Tuning a nanobody against a Geobacter DUF3244 protein

The target is a DUF3244 domain-containing protein from Geobacter, possibly just one domain of it. The binder is a nanobody, numbered sequentially along its chain rather than by an antibody scheme.

Target sequence: MNTWIKWLPVFLLTIGLATGQAAMAATAWVSVPSTPDISGKVTITGGNLATGSQVTVQIVDPNGTATRQVETADNSGAIRVEFLPGMPGGYLVTVIDQGGNEIGKGSFGYSK

Starting nanobody: EVQLVESGGGLVQAGGSLRLSCVASGILTDNNILAWYRQPPGNERDWVATIYGDMTVYADSVKGRFTVSRDNAKNTLYLQMNSLEPEDTATYYCWDLGRKIWGQGTLVTVSS

Structure prediction before any mutation:
Amino acid sequence: MNTWIKWLPVFLLTIGLATGQAAMAATAWVSVPSTPDISGKVTITGGNLATGSQVTVQIVDPNGTATRQVETADNSGAIRVEFLPGMPGGYLVTVIDQGGNEIGKGSFGYSK
Amino acid sequence: EVQLVESGGGLVQAGGSLRLSCVASGILTDNNILAWYRQPPGNERDWVATIYGDMTVYADSVKGRFTVSRDNAKNTLYLQMNSLEPEDTATYYCWDLGRKIWGQGTLVTVSS
Repeated sequence: MNTWIKWLPVFLLTIGLATGQAAMAATAWVSVPSTPDISGKVTITGGNLATGSQVTVQIVDPNGTATRQVETADNSGAIRVEFLPGMPGGYLVTVIDQGGNEIGKGSFGYSK
Repeated sequence: EVQLVESGGGLVQAGGSLRLSCVASGILTDNNILAWYRQPPGNERDWVATIYGDMTVYADSVKGRFTVSRDNAKNTLYLQMNSLEPEDTATYYCWDLGRKIWGQGTLVTVSS
């Protein structure tokens, strides 16, 4: 049985409008904290995105379950996603634009 | 059917180092999410580290001391353990998340 199929399908669907992607890749950023804060949450941020552009924030938990959230960059070109990890282990974060291009990635660990 | 076989465990003095290997009988690629877990005597299995492509993430208790890596050409996952402490004593297991398979484990004993 093929048990690994996560966010890769999103990455493989790369049909993008050309010009905006190149500019965003040069200046856009994503920040993923390495561990939850004192309240137990992880706040994923990004910036220098085109105002109003949409990105997908994918988080893969230690069991391989993917959570995907579509976020829209605000007037400052920023995004912010809060996530509460439920199980100990490593979490994998990927932020992907509408063209399927990876804007940024990171990981965090949750230890009990 | 894929199998994982750990090796490299043994008795080591506190402050010492060990390198564990986990050889997969099937093909490993950057798309495989692989992890190390450990089970201290009389305790539950604890997460140690995860690797996916070039992303790595570590439990707080091992950060800075342990390094996970892999060699896809050899179908092998590694755990370099430095500055070992008695609380690192455990049976260490490798885990293939996508295939949902565990190795048999290799015992590491850290003496004071």

The site consists mostly of target strands, including Gly89, Gly90, Leu92 and the stretch from Lys105 to Tyr110, along with loop residues such as Pro62, Asn63 and Ser111. Every structure and outcome here is computed, and none is measured in a lab. Each step makes a replacement in the parent, meaning the best design so far, and is compared with it.

1. What does p.Leu97Ala do in the nanobody's CDR3, where the leucine rests against target Pro62, Asn63 and Gly64? The replacement is favored by the calculation, and this design becomes the parent. Ala97 keeps contact with Asn63, and nanobody Trp95 gains a hydrogen bond to the backbone of target Pro62. Leucine may be a little too long for this spot, so trimming it could let CDR3 settle against the target's loop.

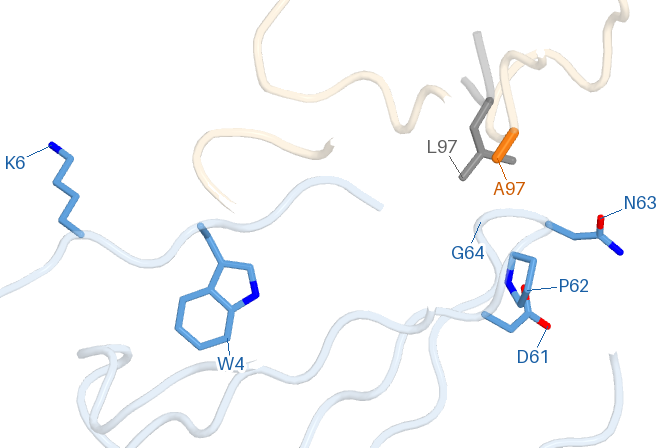
The p.Leu97Ala replacement near target Pro62, Asn63 and Gly64, with the old side chain in gray, the new one in orange and target residues in blue. These views use one predicted model apiece and draw its polar contacts as dashes; the text goes by what most predictions agree on, which may be fewer bonds.

2. How does p.Ala59Thr fare in CDR2, where the alanine only grazes target Ser111? Predicted binding is about the same, and the parent stays. The threonine does form a hydrogen bond to Ser111. Polar groups in an exposed spot can bond to water just as well, which may be why the new link brings no advantage.

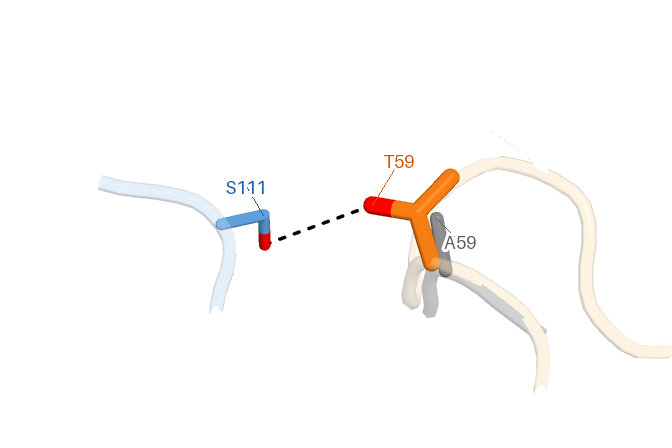
The p.Ala59Thr replacement beside target Ser111.

3. Nanobody Asn31, in CDR1, has no lasting contact with the target, so what happens with p.Asn31Asp? The calculation is indifferent, and the replacement is dropped. Aspartate adds a negative charge while keeping nearly the same shape, but it finds no steady partner either.

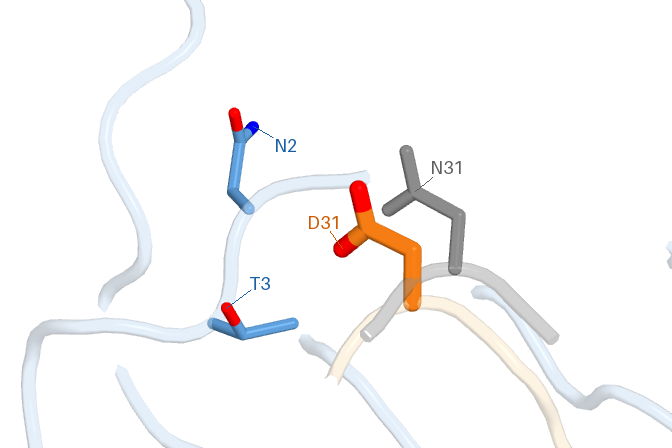
The p.Asn31Asp replacement, shown with target Asn2 and Thr3.

4. What about p.Asn31Thr, which puts a branched hydroxyl side chain in place of the same unengaged asparagine? Predicted binding holds level, so Asn31 remains. Threonine also makes no consistent target contact. The position seems to accept different small polar residues without preferring any.

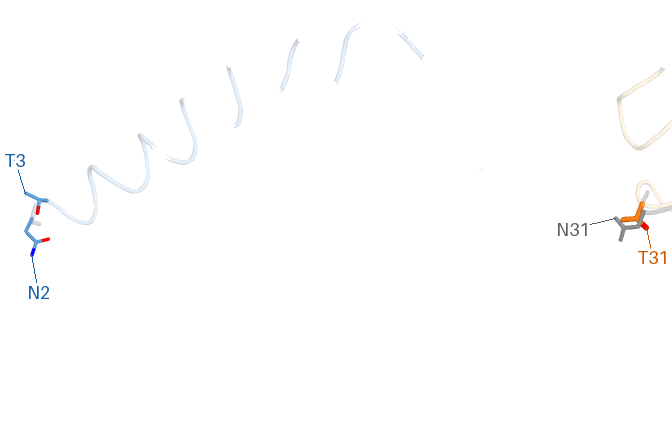
The p.Asn31Thr replacement, shown with target Asn2 and Thr3.

5. Thr29 is another CDR1 residue without a steady hold on the target; what comes of p.Thr29Val? It is predicted to boost binding, and the new parent carries Val29 along with Ala97. The valine makes no steady target contact, so the contacts do not explain the gain. Swapping a hydroxyl for a methyl group might alter how CDR1 folds against the rest of the nanobody, but that is a guess.

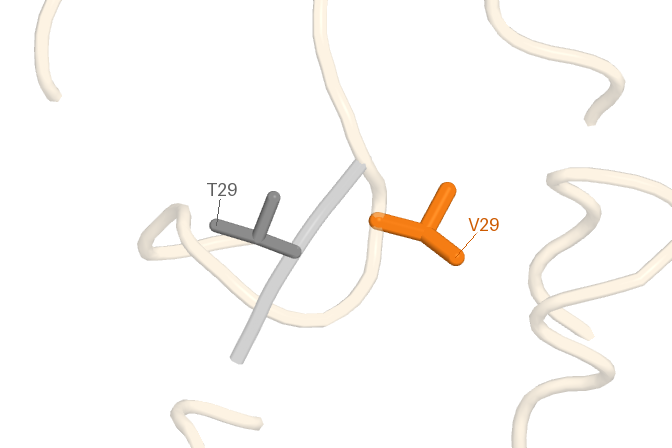
The p.Thr29Val replacement, with the old binder laid onto the new pose and no target residue near enough to draw.

6. What follows from the reverse chemical swap, p.Val57Thr, at a CDR2 valine that lies against target Ser107 and Phe108? The calculation has no real preference, and Val57 stays. Thr57 keeps those contacts, reaches target Gly90 and hydrogen-bonds to the backbone of Gly109, while nanobody Met55 now touches Ser107. The cost of pulling a hydroxyl out of water may cancel what these additions offer.

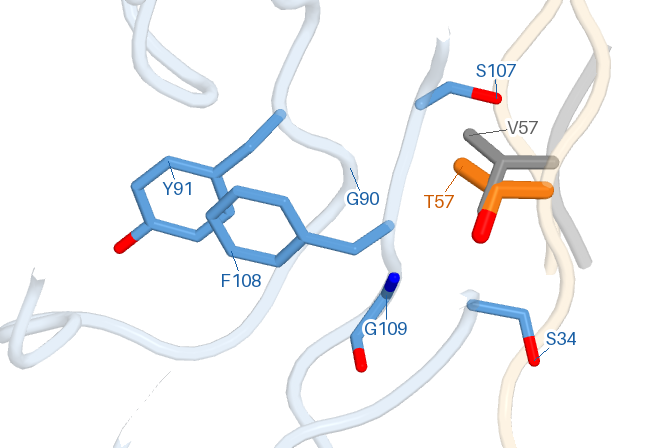
The p.Val57Thr replacement among target Gly90, Ser107, Phe108 and Gly109.

7. Back in CDR1, how does p.Asn32Ser play out at an asparagine with no persistent target contact? This design is favored by the calculation, so Ser32 joins Val29 and Ala97 in the parent. The serine has no steady target partner either, leaving the result unexplained by contacts. One possibility is an indirect effect on its neighbor Ile33, which sits against target Leu92.

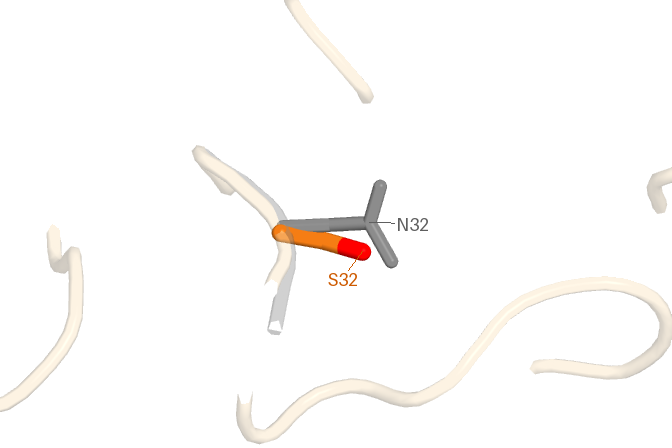
The p.Asn32Ser replacement, with no target residue close enough to show.

8. In the parent, CDR3 Lys100 leans on target Asn63 and hydrogen-bonds to its backbone; what is the effect of p.Lys100Asn? It is predicted to diminish binding sharply, and the lysine is retained. Asn100 has no steady contact with the target. Nanobody Trp95 also loses its hydrogen bond to Pro62, though it now packs against that residue. Asparagine is probably too short to reach the backbone as lysine's long, amine-tipped chain does.

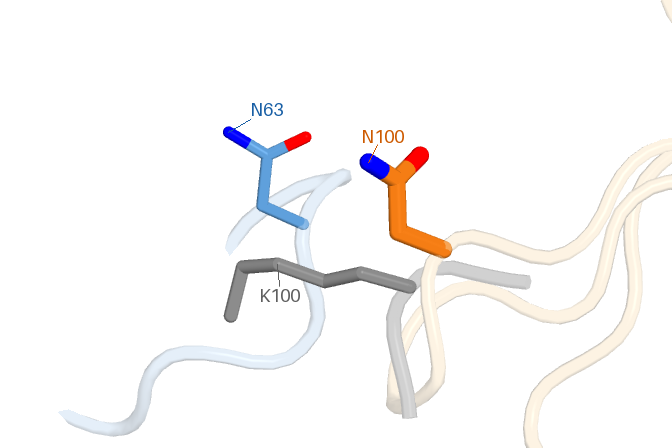
The p.Lys100Asn replacement near target Asn63.

9. Nanobody Ala97 by now only brushes target Pro62, Asn63 and Gly64, so what does p.Ala97Gly do? The replacement is strongly disfavored by the calculation and is discarded. Glycine brushes the same residues, but nanobody Lys100 loses its hydrogen bond to the Asn63 backbone. Glycine gives a chain much more freedom to twist, and a looser CDR3 may no longer hold the lysine in place.

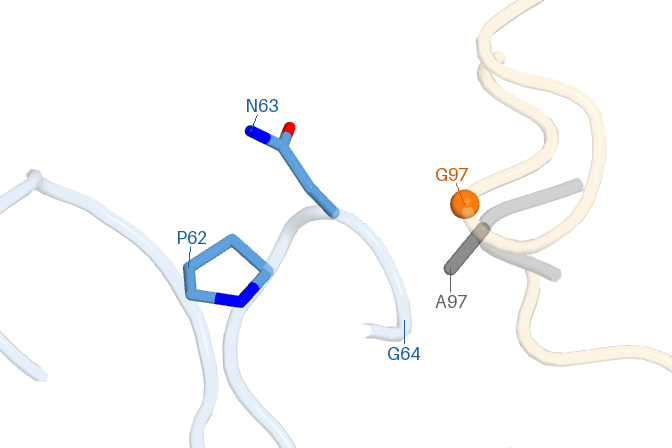
The p.Ala97Gly replacement beside target Pro62, Asn63 and Gly64.

10. How does the design respond to p.Asp54Ile, at a CDR2 aspartate that forms a salt bridge with target Lys105? Binding is predicted to diminish, so the parent is unchanged. Ile54 makes no lasting contact with the target. A hydrocarbon side chain cannot pair with the lysine's positive charge, and the missing bridge is the likely cause.

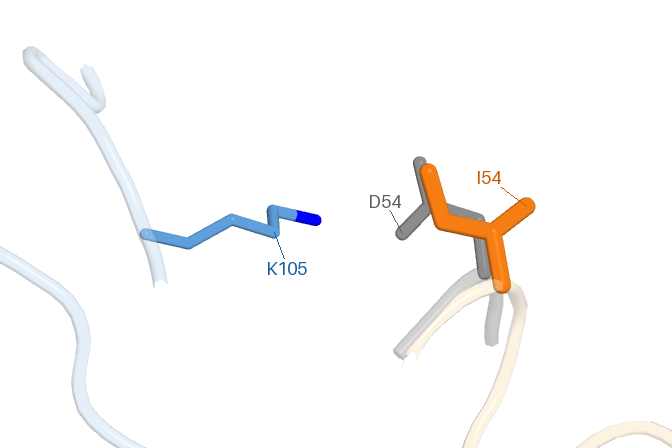
The p.Asp54Ile replacement near target Lys105.

11. And p.Asp54Gly, which removes the side chain that pairs with target Lys105 altogether? It is disfavored by the calculation, and Asp54 stays. Gly54 has no steady target contact. Since a bulky residue and a minimal one both fall short, the lost charge pair is a better explanation than size.

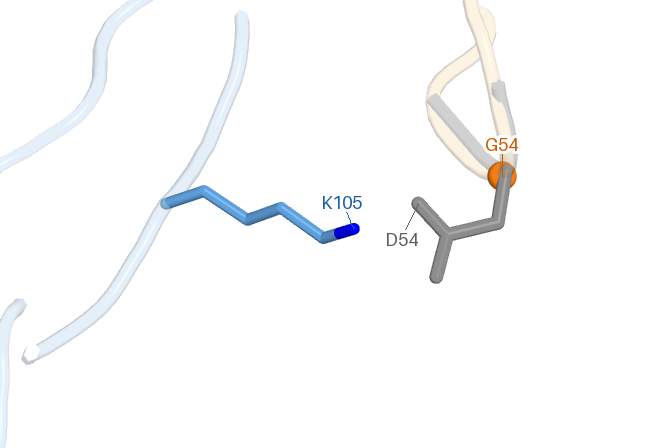
The p.Asp54Gly replacement near target Lys105.

12. What does p.Ala97Val make of the CDR3 alanine's light touch on target Pro62, Asn63 and Gly64? Predicted binding hardly moves, and the parent keeps alanine. Val97 packs against Asn63, while nanobody Trp95 loses its hydrogen bond to Pro62. A compact nonpolar residue evidently fits, and the Trp95 bond appears dispensable here, perhaps because the added packing offsets it.

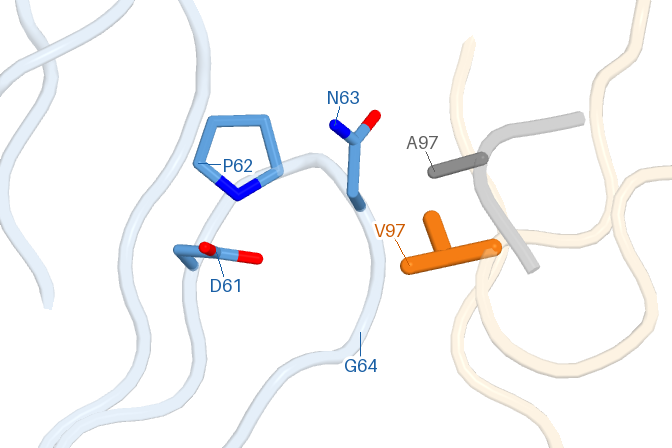
The p.Ala97Val replacement beside target Asp61, Pro62, Asn63 and Gly64.

13. CDR2 Met55 lies across target Leu92, Lys105 and Gly106; how does p.Met55Phe compare? The ring is predicted to diminish binding, so methionine remains. Phe55 keeps those contacts and adds Ser107, but nanobody Thr56 loses its backbone hydrogen bond to that serine. A flexible methionine can mold itself to the target's strands, whereas a rigid ring may sit less comfortably despite touching more of them.

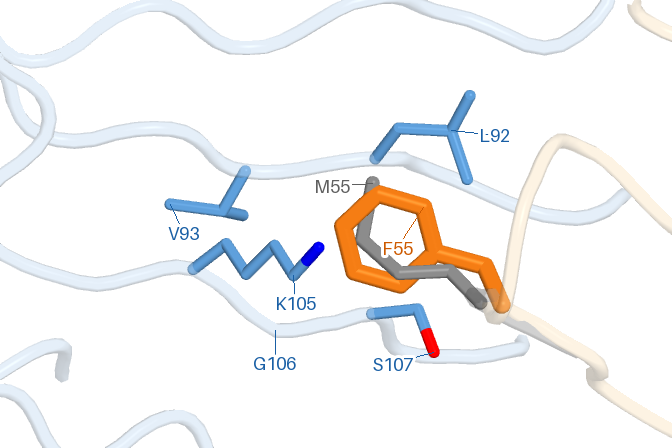
The p.Met55Phe replacement against target Leu92, Lys105, Gly106 and Ser107.

14. What happens with p.Ala97Gln, where the CDR3 alanine just skims the target from Pro62 to Gly64? The design is heavily disfavored by the calculation, and Ala97 stays. Glutamine packs against that stretch and hydrogen-bonds to the backbone of target Asp61, while nanobody Trp95 loses its bond to Pro62. Valine lost that bond with no predicted penalty, so the likelier problem is fitting a long, polar side chain into a tight spot.

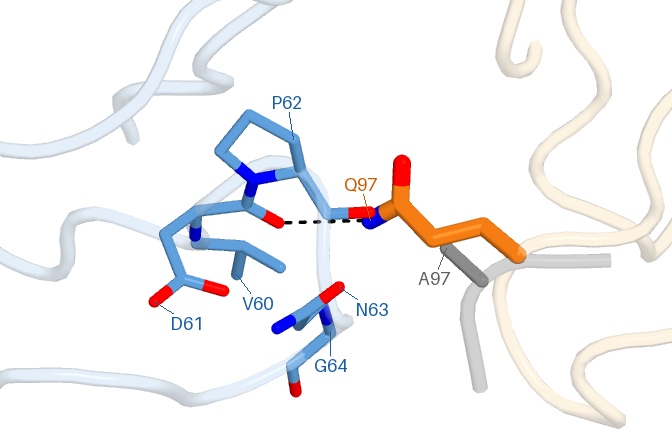
The p.Ala97Gln replacement alongside target Asp61, Pro62, Asn63 and Gly64.

15. CDR2 Thr56 makes a backbone hydrogen bond to target Ser107, so where does p.Thr56Ser lead? Predicted binding is essentially unchanged, and the replacement is not carried forward. Ser56 makes only glancing contact with Ser107, without a steady hydrogen bond. This suggests that losing the bond is not, on its own, what hurt the Phe55 design.

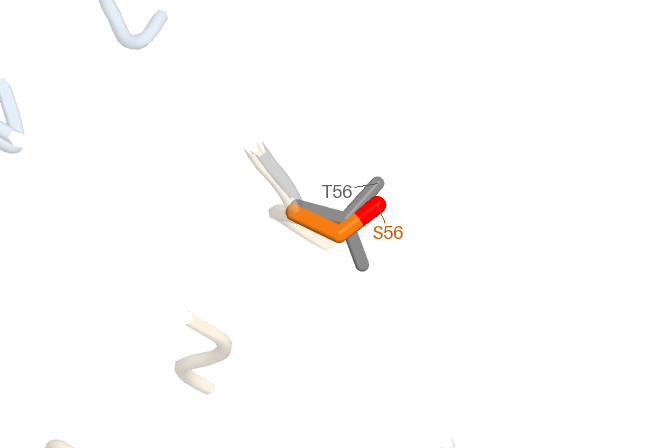
The p.Thr56Ser replacement, with no target residue near enough to draw.

16. How about p.Thr56Ile, a larger and nonpolar residue at the position whose backbone bonds to target Ser107? The calculation rates it about level with the parent, which keeps Thr56. Isoleucine likewise only grazes Ser107. With both a smaller polar and a larger hydrophobic residue tolerated, this side chain probably contributes little to the interface.

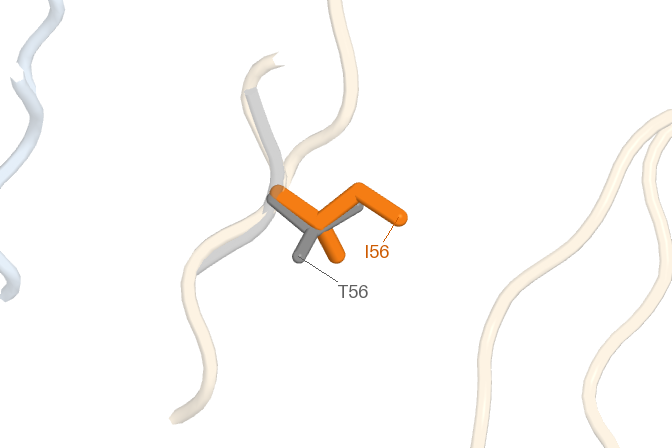
The p.Thr56Ile replacement, with no target residue close enough to show.

17. What does p.Ala59Ser do to the CDR2 alanine's faint contact with target Ser111? There is no appreciable change in predicted binding, and Ala59 stays. The serine's contact is just as faint. As with threonine, a hydroxyl at this edge of the site seems to offer nothing over alanine.

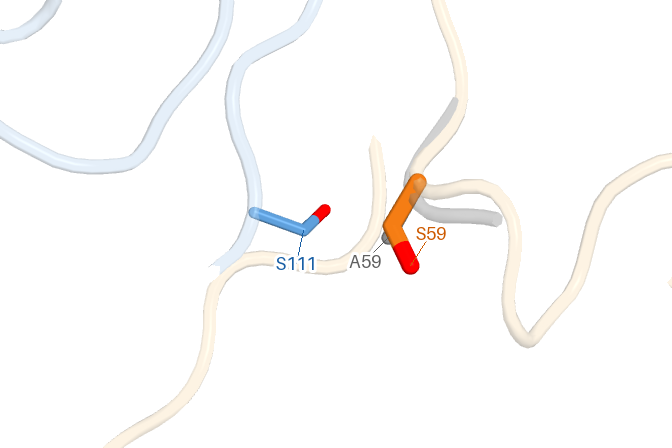
The p.Ala59Ser replacement beside target Ser111.

The best design overall is the one from step 7, p.Thr29Val+p.Asn32Ser+p.Leu97Ala. It is strongly favored by the calculation over the starting nanobody, and its interface is predicted with confidence.

Final nanobody: EVQLVESGGGLVQAGGSLRLSCVASGILVDNSILAWYRQPPGNERDWVATIYGDMTVYADSVKGRFTVSRDNAKNTLYLQMNSLEPEDTATYYCWDAGRKIWGQGTLVTVSS

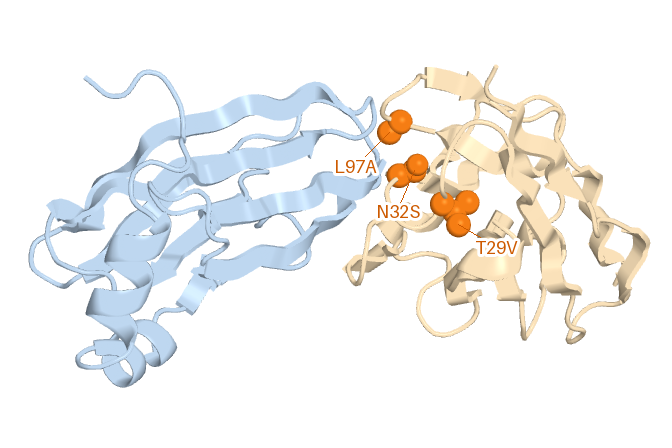
The whole final complex, with the target in pale blue, the nanobody in pale orange and the side chains that differ from the start as orange spheres.

So what does this target want from a binder? Along its strands, the predictions favor an acidic residue at nanobody position 54 to pair with target Lys105, and a flexible methionine rather than a phenylalanine at 55. Nanobody Val57 covers target Ser107 and Phe108, and threonine serves about as well. Nanobody Ile33 and Tyr52 meet target Leu92, and framework Trp47 covers Gly89, Gly90 and Gly109, though no step tests those contacts.

At the target's Pro62 and Asn63, the predictions favor a long lysine at nanobody position 100 and a compact nonpolar residue, alanine or valine, at 97, with Trp95 alongside. Away from the contacts, they prefer Val29 and Ser32 in CDR1, for reasons the interface does not reveal. Positions 31, 56 and 59 tolerate everything tried.

The changes to avoid, by these calculations, are removing the charge at 54, shortening Lys100 to asparagine, and using glycine or a long side chain at 97, glutamine above all. Extra contacts alone are a poor guide, since the new hydrogen bonds from Thr57, Thr59 and Gln97 all come without any gain in predicted binding.